# Fitting a Nanobody to Darcynin

A surface that mixes charged groups with nonpolar side chains asks two things of a binder. It must cover the nonpolar patches closely, and it must supply partners for the polar groups that it shields from water. The site considered here, a set of helices and loops on the bacterial protein Darcynin, posed this problem to a nanobody (VHH). All structures and binding effects described below were computed, not measured.

Target sequence: MSEPAPSQNITVFMLIKTTPAWLALPPKARFAFFDAHVRPLLAARPQVRLRYFDAEFYTARCTDVMMWETSDQSAYRAIVEELRETLFWDHYFQIVEIVPAVEDAYADHYDQDRIA

Starting nanobody: QVQLVESGGGLVQPGGSLRLSCAASGIDFENSVPGWYRQAPGKQRELVARSITETRTNYADSVKGRFTISRDNDKSTVYLQMNSLKPEDTAVYYCNIKGLPLDDLEWTDSWGQGTQVTVSS

This is the structural model for those sequences.
Amino acid sequence: MSEPAPSQNITVFMLIKTTPAWLALPPKARFAFFDAHVRPLLAARPQVRLRYFDAEFYTARCTDVMMWETSDQSAYRAIVEELRETLFWDHYFQIVEIVPAVEDAYADHYDQDRIA
Amino acid sequence: QVQLVESGGGLVQPGGSLRLSCAASGIDFENSVPGWYRQAPGKQRELVARSITETRTNYADSVKGRFTISRDNDKSTVYLQMNSLKPEDTAVYYCNIKGLPLDDLEWTDSWGQGTQVTVSS
């Protein structure tokens, strides 16, 4: 009947900034929070990969960048919905900006070598 | 040690109102996610309402517009105002708080003992 839609990877850069509530936690409590409320969301949806970057040394705009990669956008959205029901979202971290992108789409369209 | 004490349940006629309270101790309540669940006989426990922050809340579709969750961080207490009650709201209502105990660094999912709400004509 319908053909499978072509899968397409998307990369989502989520710029976040720690809040005073987060900074008031001792480091062990910060790691415990991630283990309890963030890591399980990723484990439940292994088709979504996360890379986590420290940014506070290079900009005042954000403190961390979360780079999400997946070809399953509904799985990404499910993780975000669940994160929004935790203290991660707009309590421990301010969500500064979310930037979705497609890697080398211009080169792929013209069948050319990717820039990198 | 985390302790949750629910109160405010009882018997009420359809269309009536009740206000549930849950007083918490032993937990960092201001940085917690308090909520209300309910369980009718023979059914699974289901979410009713959750106070993620003071301004961000989540409700089950079946109670939207009729129930209101609120919190008082100074009293470490979460409330559920239940209006326009229906027989299908009959259940044991449980307070649930997700947060860090004051004496432990492990995120805890704490439950009260439950309070009965009965709506019958």
């Amino acid at each position: 009947m319908s053909e499978p839609a072509p899968s397409q990877n998307i990369t989502v850069f989520m710029l976040i900034k720690t809040t005073p509530a987060w900074l008031a936690l001792p480091p062990k409590a910060r790691f415990a929070f991630f283990d309890a409320h963030v890591r399980p969301l990723l484990a439940a949806r292994p088709q979504v990969r996360l890379r986590y970057f420290d940014a506070e040394f290079y900009t005042a705009r954000c403190t961390d960048v979360m780079m999400w990669e997946t070809s399953d956008q509904s799985a990404y959205r499910a993780i975000v919905e669940e994160l929004r029901e935790t203290l991660f979202w707009d309590h421990y971290f301010q969500i500064v900006e979310i930037v979705p992108a497609v890697e080398d789409a211009y080169a792929d369209h013209y069948d050319q070598d990717r820039i990198a | 040690q985390v302790q949750l004490v629910e109160s405010g349940g009882g018997l009420v006629q359809p269309g009536g109102s009740l206000r549930l309270s849950c007083a918490a101790s032993g937990i960092d309540f201001e940085n917690s996610v308090p909520g209300w669940y309910r369980q009718a006989p023979g059914k699974q426990r289901e979410l009713v309402a959750r106070s993620i922050t003071e301004t961000r809340t989540n409700y089950a579709d079946s109670v939207k517009g009729r129930f209101t969750i609120s919190r008082d961080n100074d009293k470490s207490t979460v409330y559920l105002q239940m209006n326009s009650l229906k027989p299908e709201d009959t259940a044991v209502y449980y307070c649930n708080i997700k947060g860090l105990p004051l004496d432990d660094l492990e995120w805890t999912d704490s439950w009260g003992q439950g309070t009965q709400v009965t709506v019958s004509s």

Residues are numbered sequentially along each chain, not by an antibody scheme. In the starting model, the binder's CDR1 loop placed Asn31 against target His91 and Val33 against target Leu87. In CDR2, Arg50, Ile52 and Asn58 gathered around target Glu85, while Arg56 reached the nearby target backbone. In CDR3, Leu105 rested on target Lys28, and Trp107 on target Phe33, Ala36, His37 and Leu87.

All mutations were in the binder. Each round was made from, and compared with, the best design so far, called the baseline.

## CDR1, CDR2 and the target loop

Round 1 introduced N31T in CDR1, where Asn31 had hydrogen-bonded to target His91. The variant ranked lower than the baseline and was set aside. It could not be placed reliably on the target, but threonine's branched side chain may have been a poor substitute for the amide.

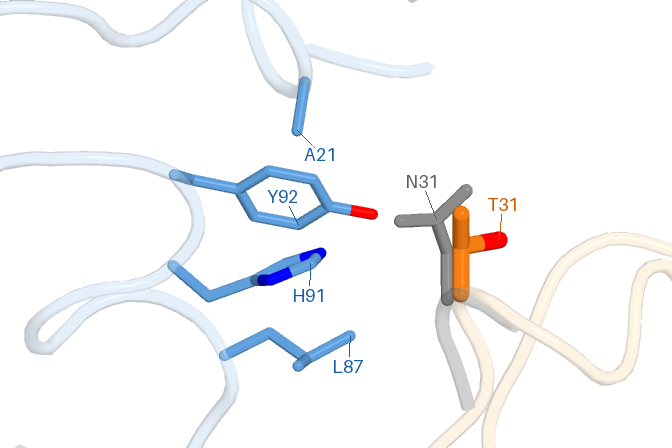
N31T, with the old side chain in gray, the new one in orange, and target Ala21, Leu87, His91 and Tyr92 in blue. Throughout, dashed lines are the polar contacts of just the one model drawn; the description keeps to bonds found in a majority of the models.

Round 2 tested R56Y in CDR2. Arg56 had formed hydrogen bonds to the backbone of target Arg84, Thr86 and Trp89. The variant was predicted to bind far more weakly, and no dependable pose emerged. A guanidinium group can donate to several backbone carbonyls at once, an arrangement that tyrosine probably could not reproduce.

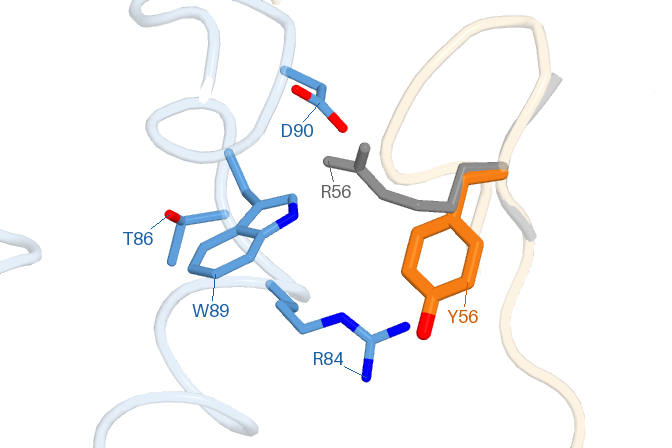
R56Y, overlaid on the baseline pose, with target Arg84, Thr86, Trp89 and Asp90.

In round 3, D28S replaced a CDR1 aspartate that had no stable contact with the target. This design ranked higher and became the baseline. Ser28 made no stable contact either, but Asn31 switched its hydrogen bond from target His91 to Tyr92, and Trp107 lost its packing against target Leu87. Any benefit was probably indirect, through loop conformation or charge.

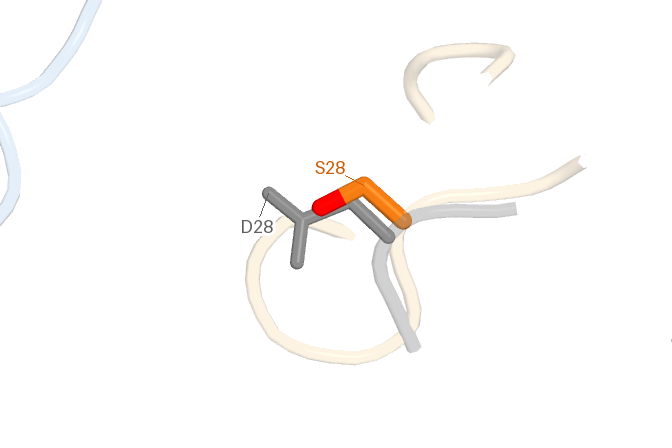
D28S, with no target residue near enough to be drawn.

## Around the edges of the interface

Round 4 combined S32K in CDR1 with L105E in CDR3. Ser32 had grazed target Leu87, and Leu105 had lain against target Pro26 and Lys28. The pair greatly underperformed in silico and gave no reliable pose. Either new charge could have been costly beside nonpolar atoms, but their effects could not be separated.

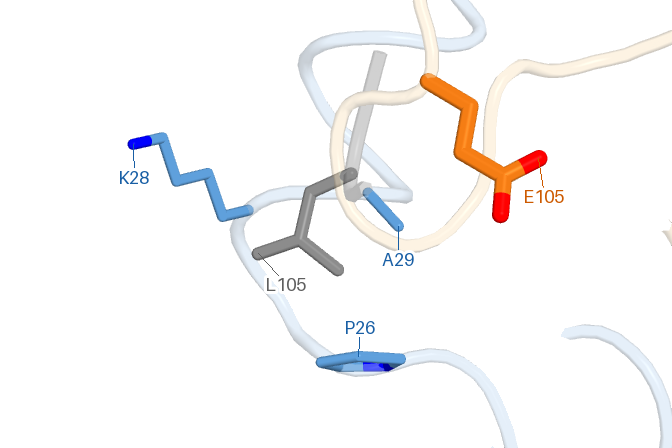
L105E, overlaid on the baseline pose, with target Pro26, Lys28 and Ala29.

Round 5 paired T53V in CDR2 with E106R in CDR3. Thr53 had packed against target His91, while Glu106 had only brushed target Ala32. The variant ranked far lower. Val53 still met His91, Arg106 found no lasting partner, and Trp107 regained target Leu87, so the contacts did not explain the decline.

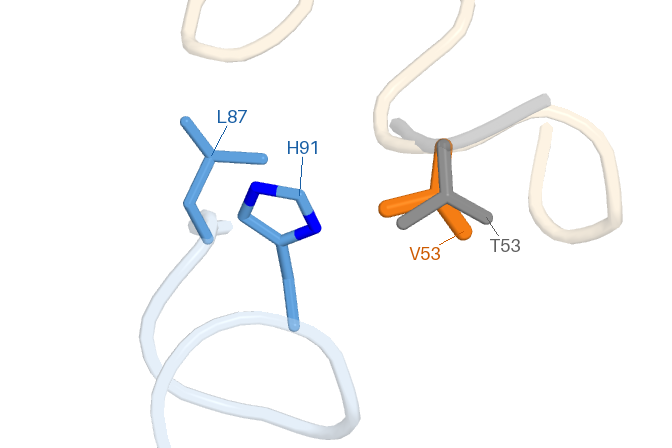
T53V beside target Leu87 and His91.

Round 6 brought E30S in CDR1 and P101D in CDR3. Glu30 had made marginal contact with target His91, and Pro101 had no persistent contact. Predicted binding became tighter, and both mutations entered the baseline. The new residues remained just as peripheral, but binder Asp104 gained a backbone hydrogen bond to target Lys28. Replacing proline may have let CDR3 settle differently, although neither mutation was tested alone.

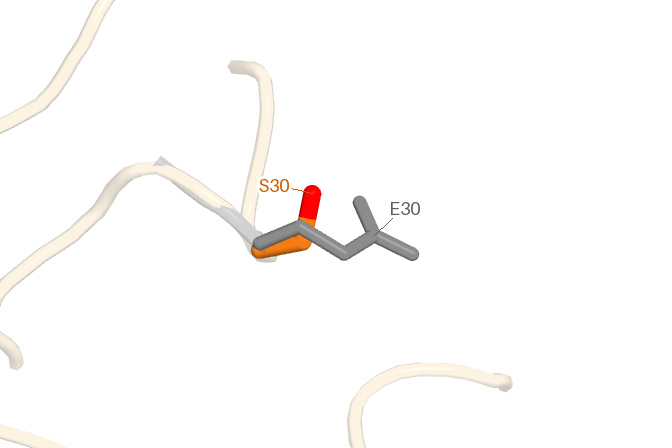
E30S, with no target residue within drawing range.

In round 7, S32R and V33T altered neighboring CDR1 residues. Ser32 had lightly touched target Leu87, and Val33 had packed against it. The design ranked far below the baseline, with its placement uncertain. A leucine side chain offers nothing to a charge or a hydroxyl, so the added polarity was a plausible cause.

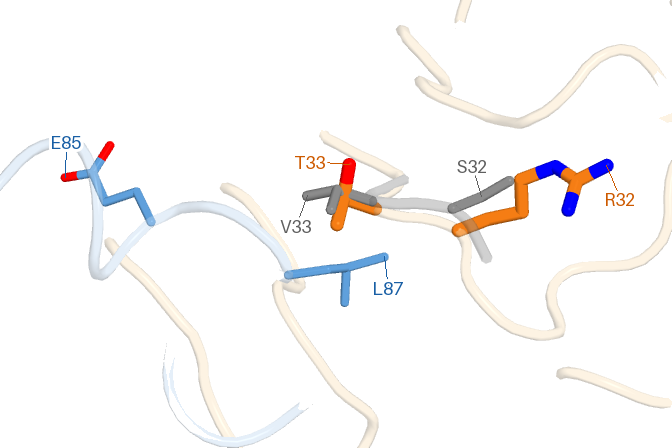
V33T and S32R with target Glu85 and Leu87.

Round 8 restored the original CDR1 aspartate through S28D and added T55S in CDR2. Neither Ser28 nor Thr55 had held a steady target contact. The variant underperformed in silico, so both were retained. Their replacements also lacked steady contacts, but Asn31 returned from target Tyr92 to His91, Thr53 lost His91, and Leu105 lost target Pro26. Together with round 3, this suggested that position 28 influenced which partner Asn31 took.

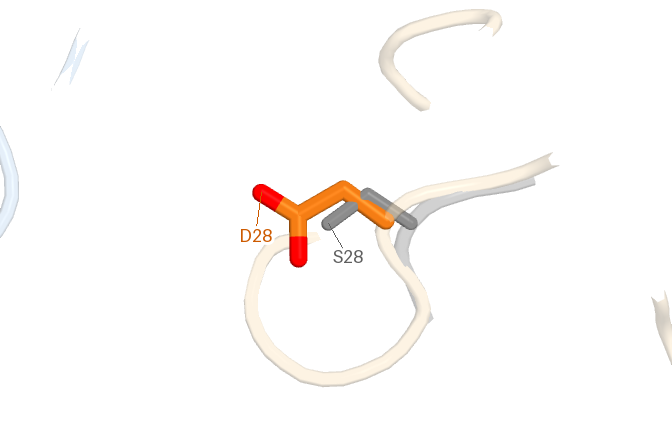
S28D, with no target residue close enough to appear.

## Contacts along the helices and loops

Round 9 joined N31L to W107V. Asn31 had hydrogen-bonded to target Tyr92. In this baseline, Trp107 had nestled among target Leu25, Ala32, Phe33, Ala36, His37 and Tyr92, with a hydrogen bond to the Ala29 backbone. Binding was predicted to be much weaker, and the model gave no trustworthy pose. Leucine's side chain cannot hydrogen-bond and valine fills far less space than tryptophan, so either change could have been responsible.

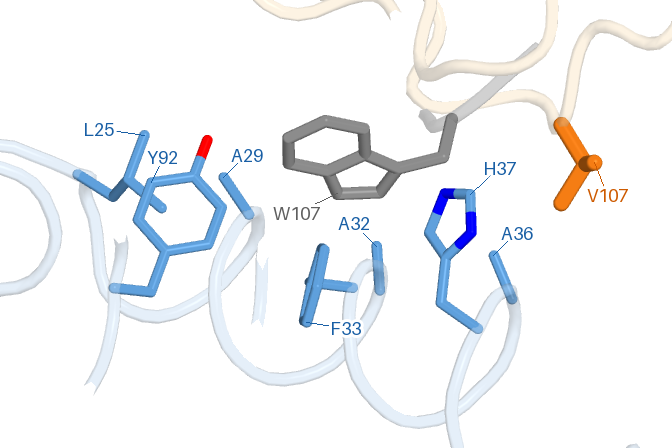
W107V among target Leu25, Ala29, Ala32, Phe33, Ala36, His37 and Tyr92.

Round 10 tested I52Q and D104Y. Ile52 had leaned on target Glu85 and Thr86, and Asp104 had made the backbone hydrogen bond to target Lys28. The variant ranked much lower. Tyr104 preserved that bond, and Trp107 picked up target Leu87. Gln52 both packed against and hydrogen-bonded to Glu85, while binder Asn58 lost its own bond to that glutamate. Glutamine may have displaced an existing partner, though a cost from the tyrosine could not be excluded.

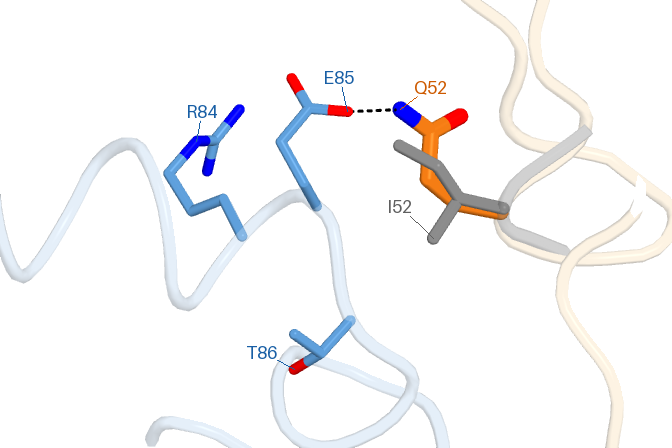
I52Q beside target Arg84, Glu85 and Thr86.

In round 11, N31S and L105S shortened two side chains. Asn31 had bonded to target Tyr92, and Leu105 had rested on target Pro26. The pair underperformed by a wide margin in silico. Ser31 kept the hydrogen bond, but Ser105 only skimmed target Pro26, Lys28, Ala29 and Ala32. A new salt bridge from binder Glu106 to Lys28 did not rescue the design. Lost nonpolar packing was a likely contributor, perhaps alongside the change at position 31.

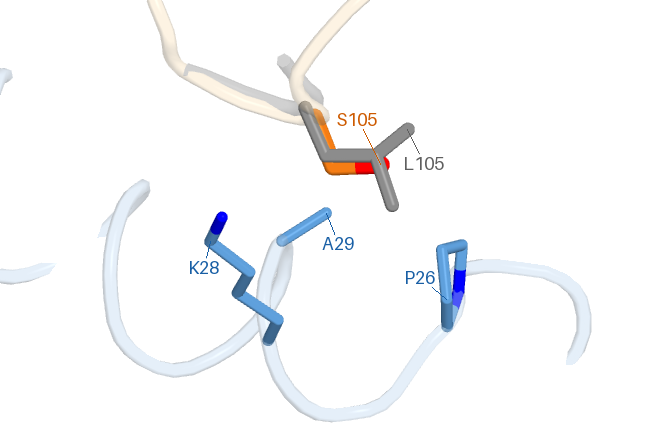
L105S with target Pro26, Lys28 and Ala29.

Round 12 combined S32F with L100I. Ser32 had been at the fringe of target Leu87, while Leu100 in CDR3 had packed against target Ala29. The result ranked far lower. Phe32 still scarcely reached Leu87, and Ile100 shifted to target Ala32. Asp104 lost its bond to target Lys28, and Trp107 lost both its bond to Ala29 and its packing on Ala32. Isoleucine's branching near the backbone may have disturbed CDR3, although the bulky phenylalanine could also have mattered.

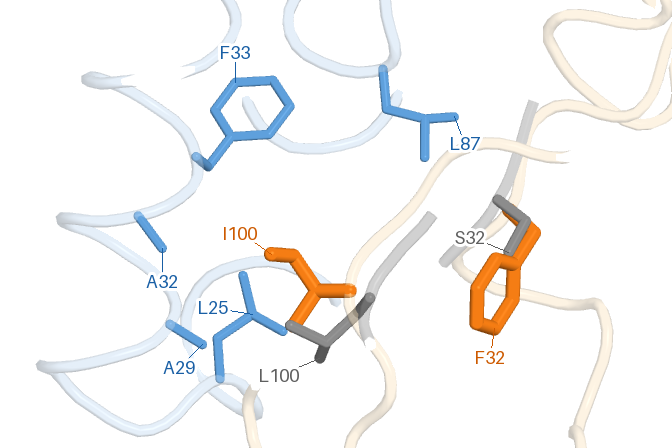
L100I and S32F with target Leu25, Ala29, Ala32, Phe33 and Leu87.

## The CDR2 arginines

Round 13 introduced R50G and R56E. Arg50 had formed a salt bridge with target Glu85, and Arg56 a hydrogen bond to the backbone of target Arg84. The variant was predicted to bind much more weakly and could not be positioned with confidence. Removing the counter-charge to Glu85 while adding a carboxylate nearby probably spoiled the electrostatic match.

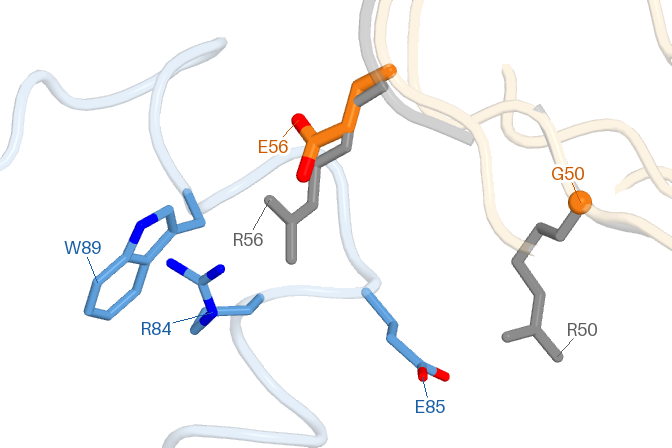
R56E and R50G, overlaid on the baseline pose, with target Arg84, Glu85 and Trp89.

Round 14 coupled R56Y with D104W. Arg56 had bonded to the backbone of target Arg84, and Asp104 had its backbone hydrogen bond to target Lys28. The design ranked far lower and lacked a reliable pose. Because R56Y alone had been damaging in round 2, it was a likely cause here, leaving the effect of the tryptophan unknown.

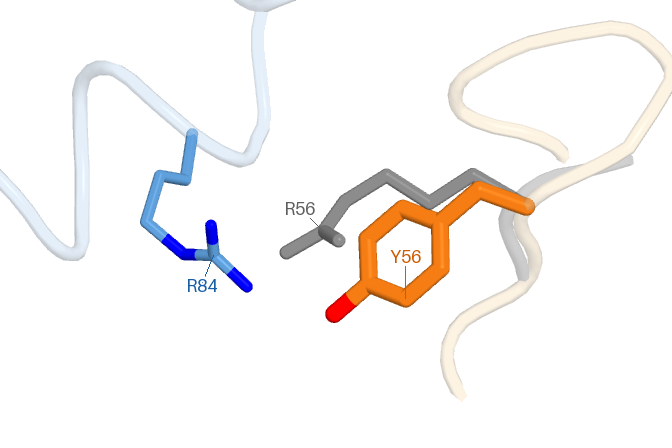
R56Y, overlaid on the baseline pose, beside target Arg84.

## CDR3 and the facing helix

Round 15 made W107F and T108V. Trp107 had covered target Leu25, Ala32, Phe33, Ala36, His37 and Tyr92 and bonded to the Ala29 backbone, whereas Thr108 had no stable contact. The variant outperformed the baseline in silico and replaced it. Phe107 packed against a smaller patch of target Ala32, Phe33 and His37, Val108 made no steady contact, and Leu105 lost target Pro26. These contacts did not account for the gain. The smaller ring may have fitted with less strain, or valine may have supported the loop.

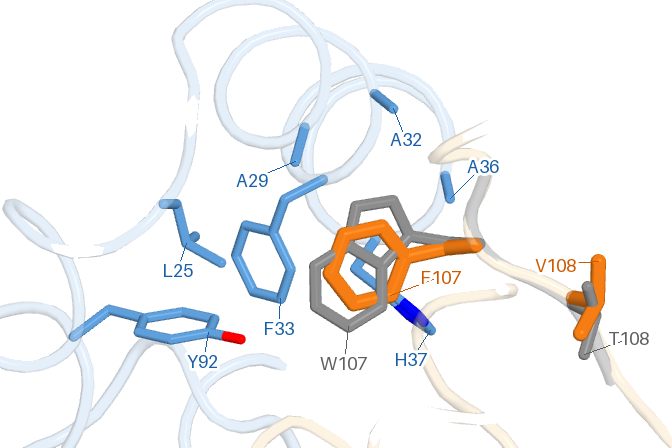
W107F and T108V with target Leu25, Ala29, Ala32, Phe33, Ala36, His37 and Tyr92.

Round 16 tested V33I and L105R. Val33 had sat against target Leu87, and Leu105 against target Lys28. Predicted binding was weaker, so the baseline stood. Ile33 reached target Thr86 as well as Leu87, but Arg105 made only glancing contact with target Lys28, Ala29 and Ala32. Exchanging nonpolar packing for a positive charge beside a lysine was a plausible cost, though it was not isolated.

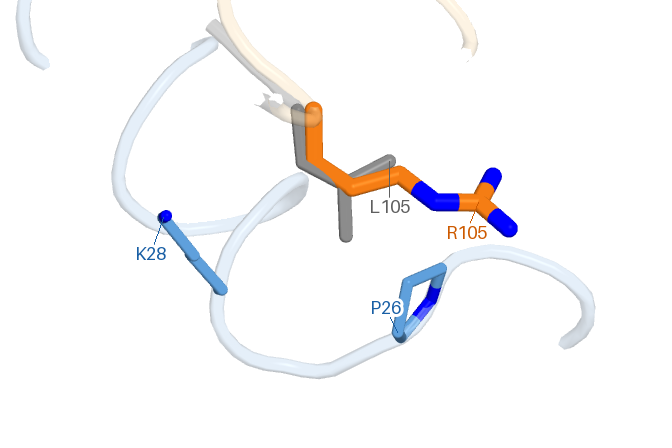
L105R beside target Pro26 and Lys28.

In round 17, L100S and L105I replaced leucines that had packed against target Ala29 and Lys28, respectively. The variant ranked far lower, and its pose was unresolved. Serine would remove nonpolar surface and isoleucine would reshape it, so either might have loosened the fit of CDR3.

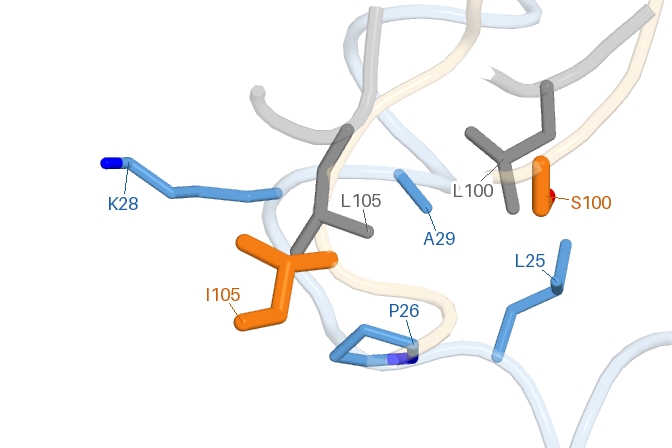
L105I and L100S with target Leu25, Pro26, Lys28 and Ala29.

## The whole interface

The best design overall came from round 15 and carried D28S, E30S, P101D, W107F and T108V. It ranked far higher than the starting nanobody, and its interface was predicted with moderate confidence.

Final nanobody: QVQLVESGGGLVQPGGSLRLSCAASGISFSNSVPGWYRQAPGKQRELVARSITETRTNYADSVKGRFTISRDNDKSTVYLQMNSLKPEDTAVYYCNIKGLDLDDLEFVDSWGQGTQVTVSS

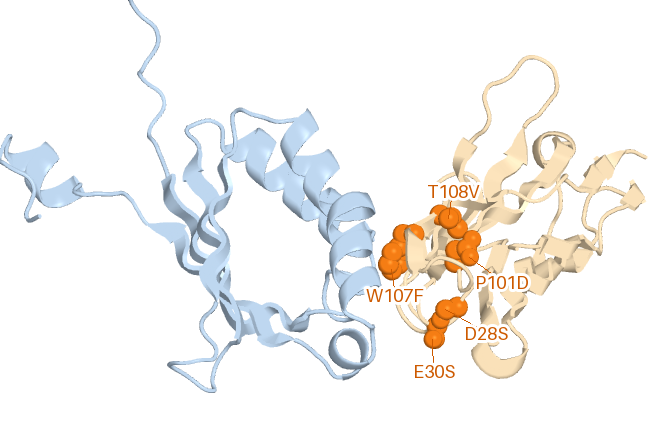
The final complex, with Darcynin in pale blue, the nanobody in pale orange, and side chains that differ from the start as orange spheres.

The predictions favored a binder with a positively charged CDR2. Arg56, the most clearly isolated requirement, donated hydrogen bonds to the backbone of target Arg84, Thr86 and Trp89. Target Glu85 received a salt bridge from Arg50, a hydrogen bond from Asn58 and nonpolar cover from Ile52. Along the adjoining target loop, the preferred arrangement placed the amide of binder Asn31 at Tyr92, nonpolar Val33 at Leu87 and Thr53 at His91.

Against the helix facing CDR3, the models favored leucines at binder positions 100 and 105 for target Ala29 and Lys28, a backbone hydrogen bond between Asp104 and Lys28, and an aromatic ring at 107 for target Ala32, Phe33 and His37. At the binder's periphery, serine was preferred to aspartate at 28. Ser30 with Asp101, like Phe107 with Val108, was supported only as a pair.

The predictions argued most directly against tyrosine at binder position 56 and threonine at 31. With less certainty, because the mutations came in pairs, they also disfavored bulky residues at 32, added polarity at 33, 52 or 105, and the loss of Arg50, Leu100 or the ring at 107.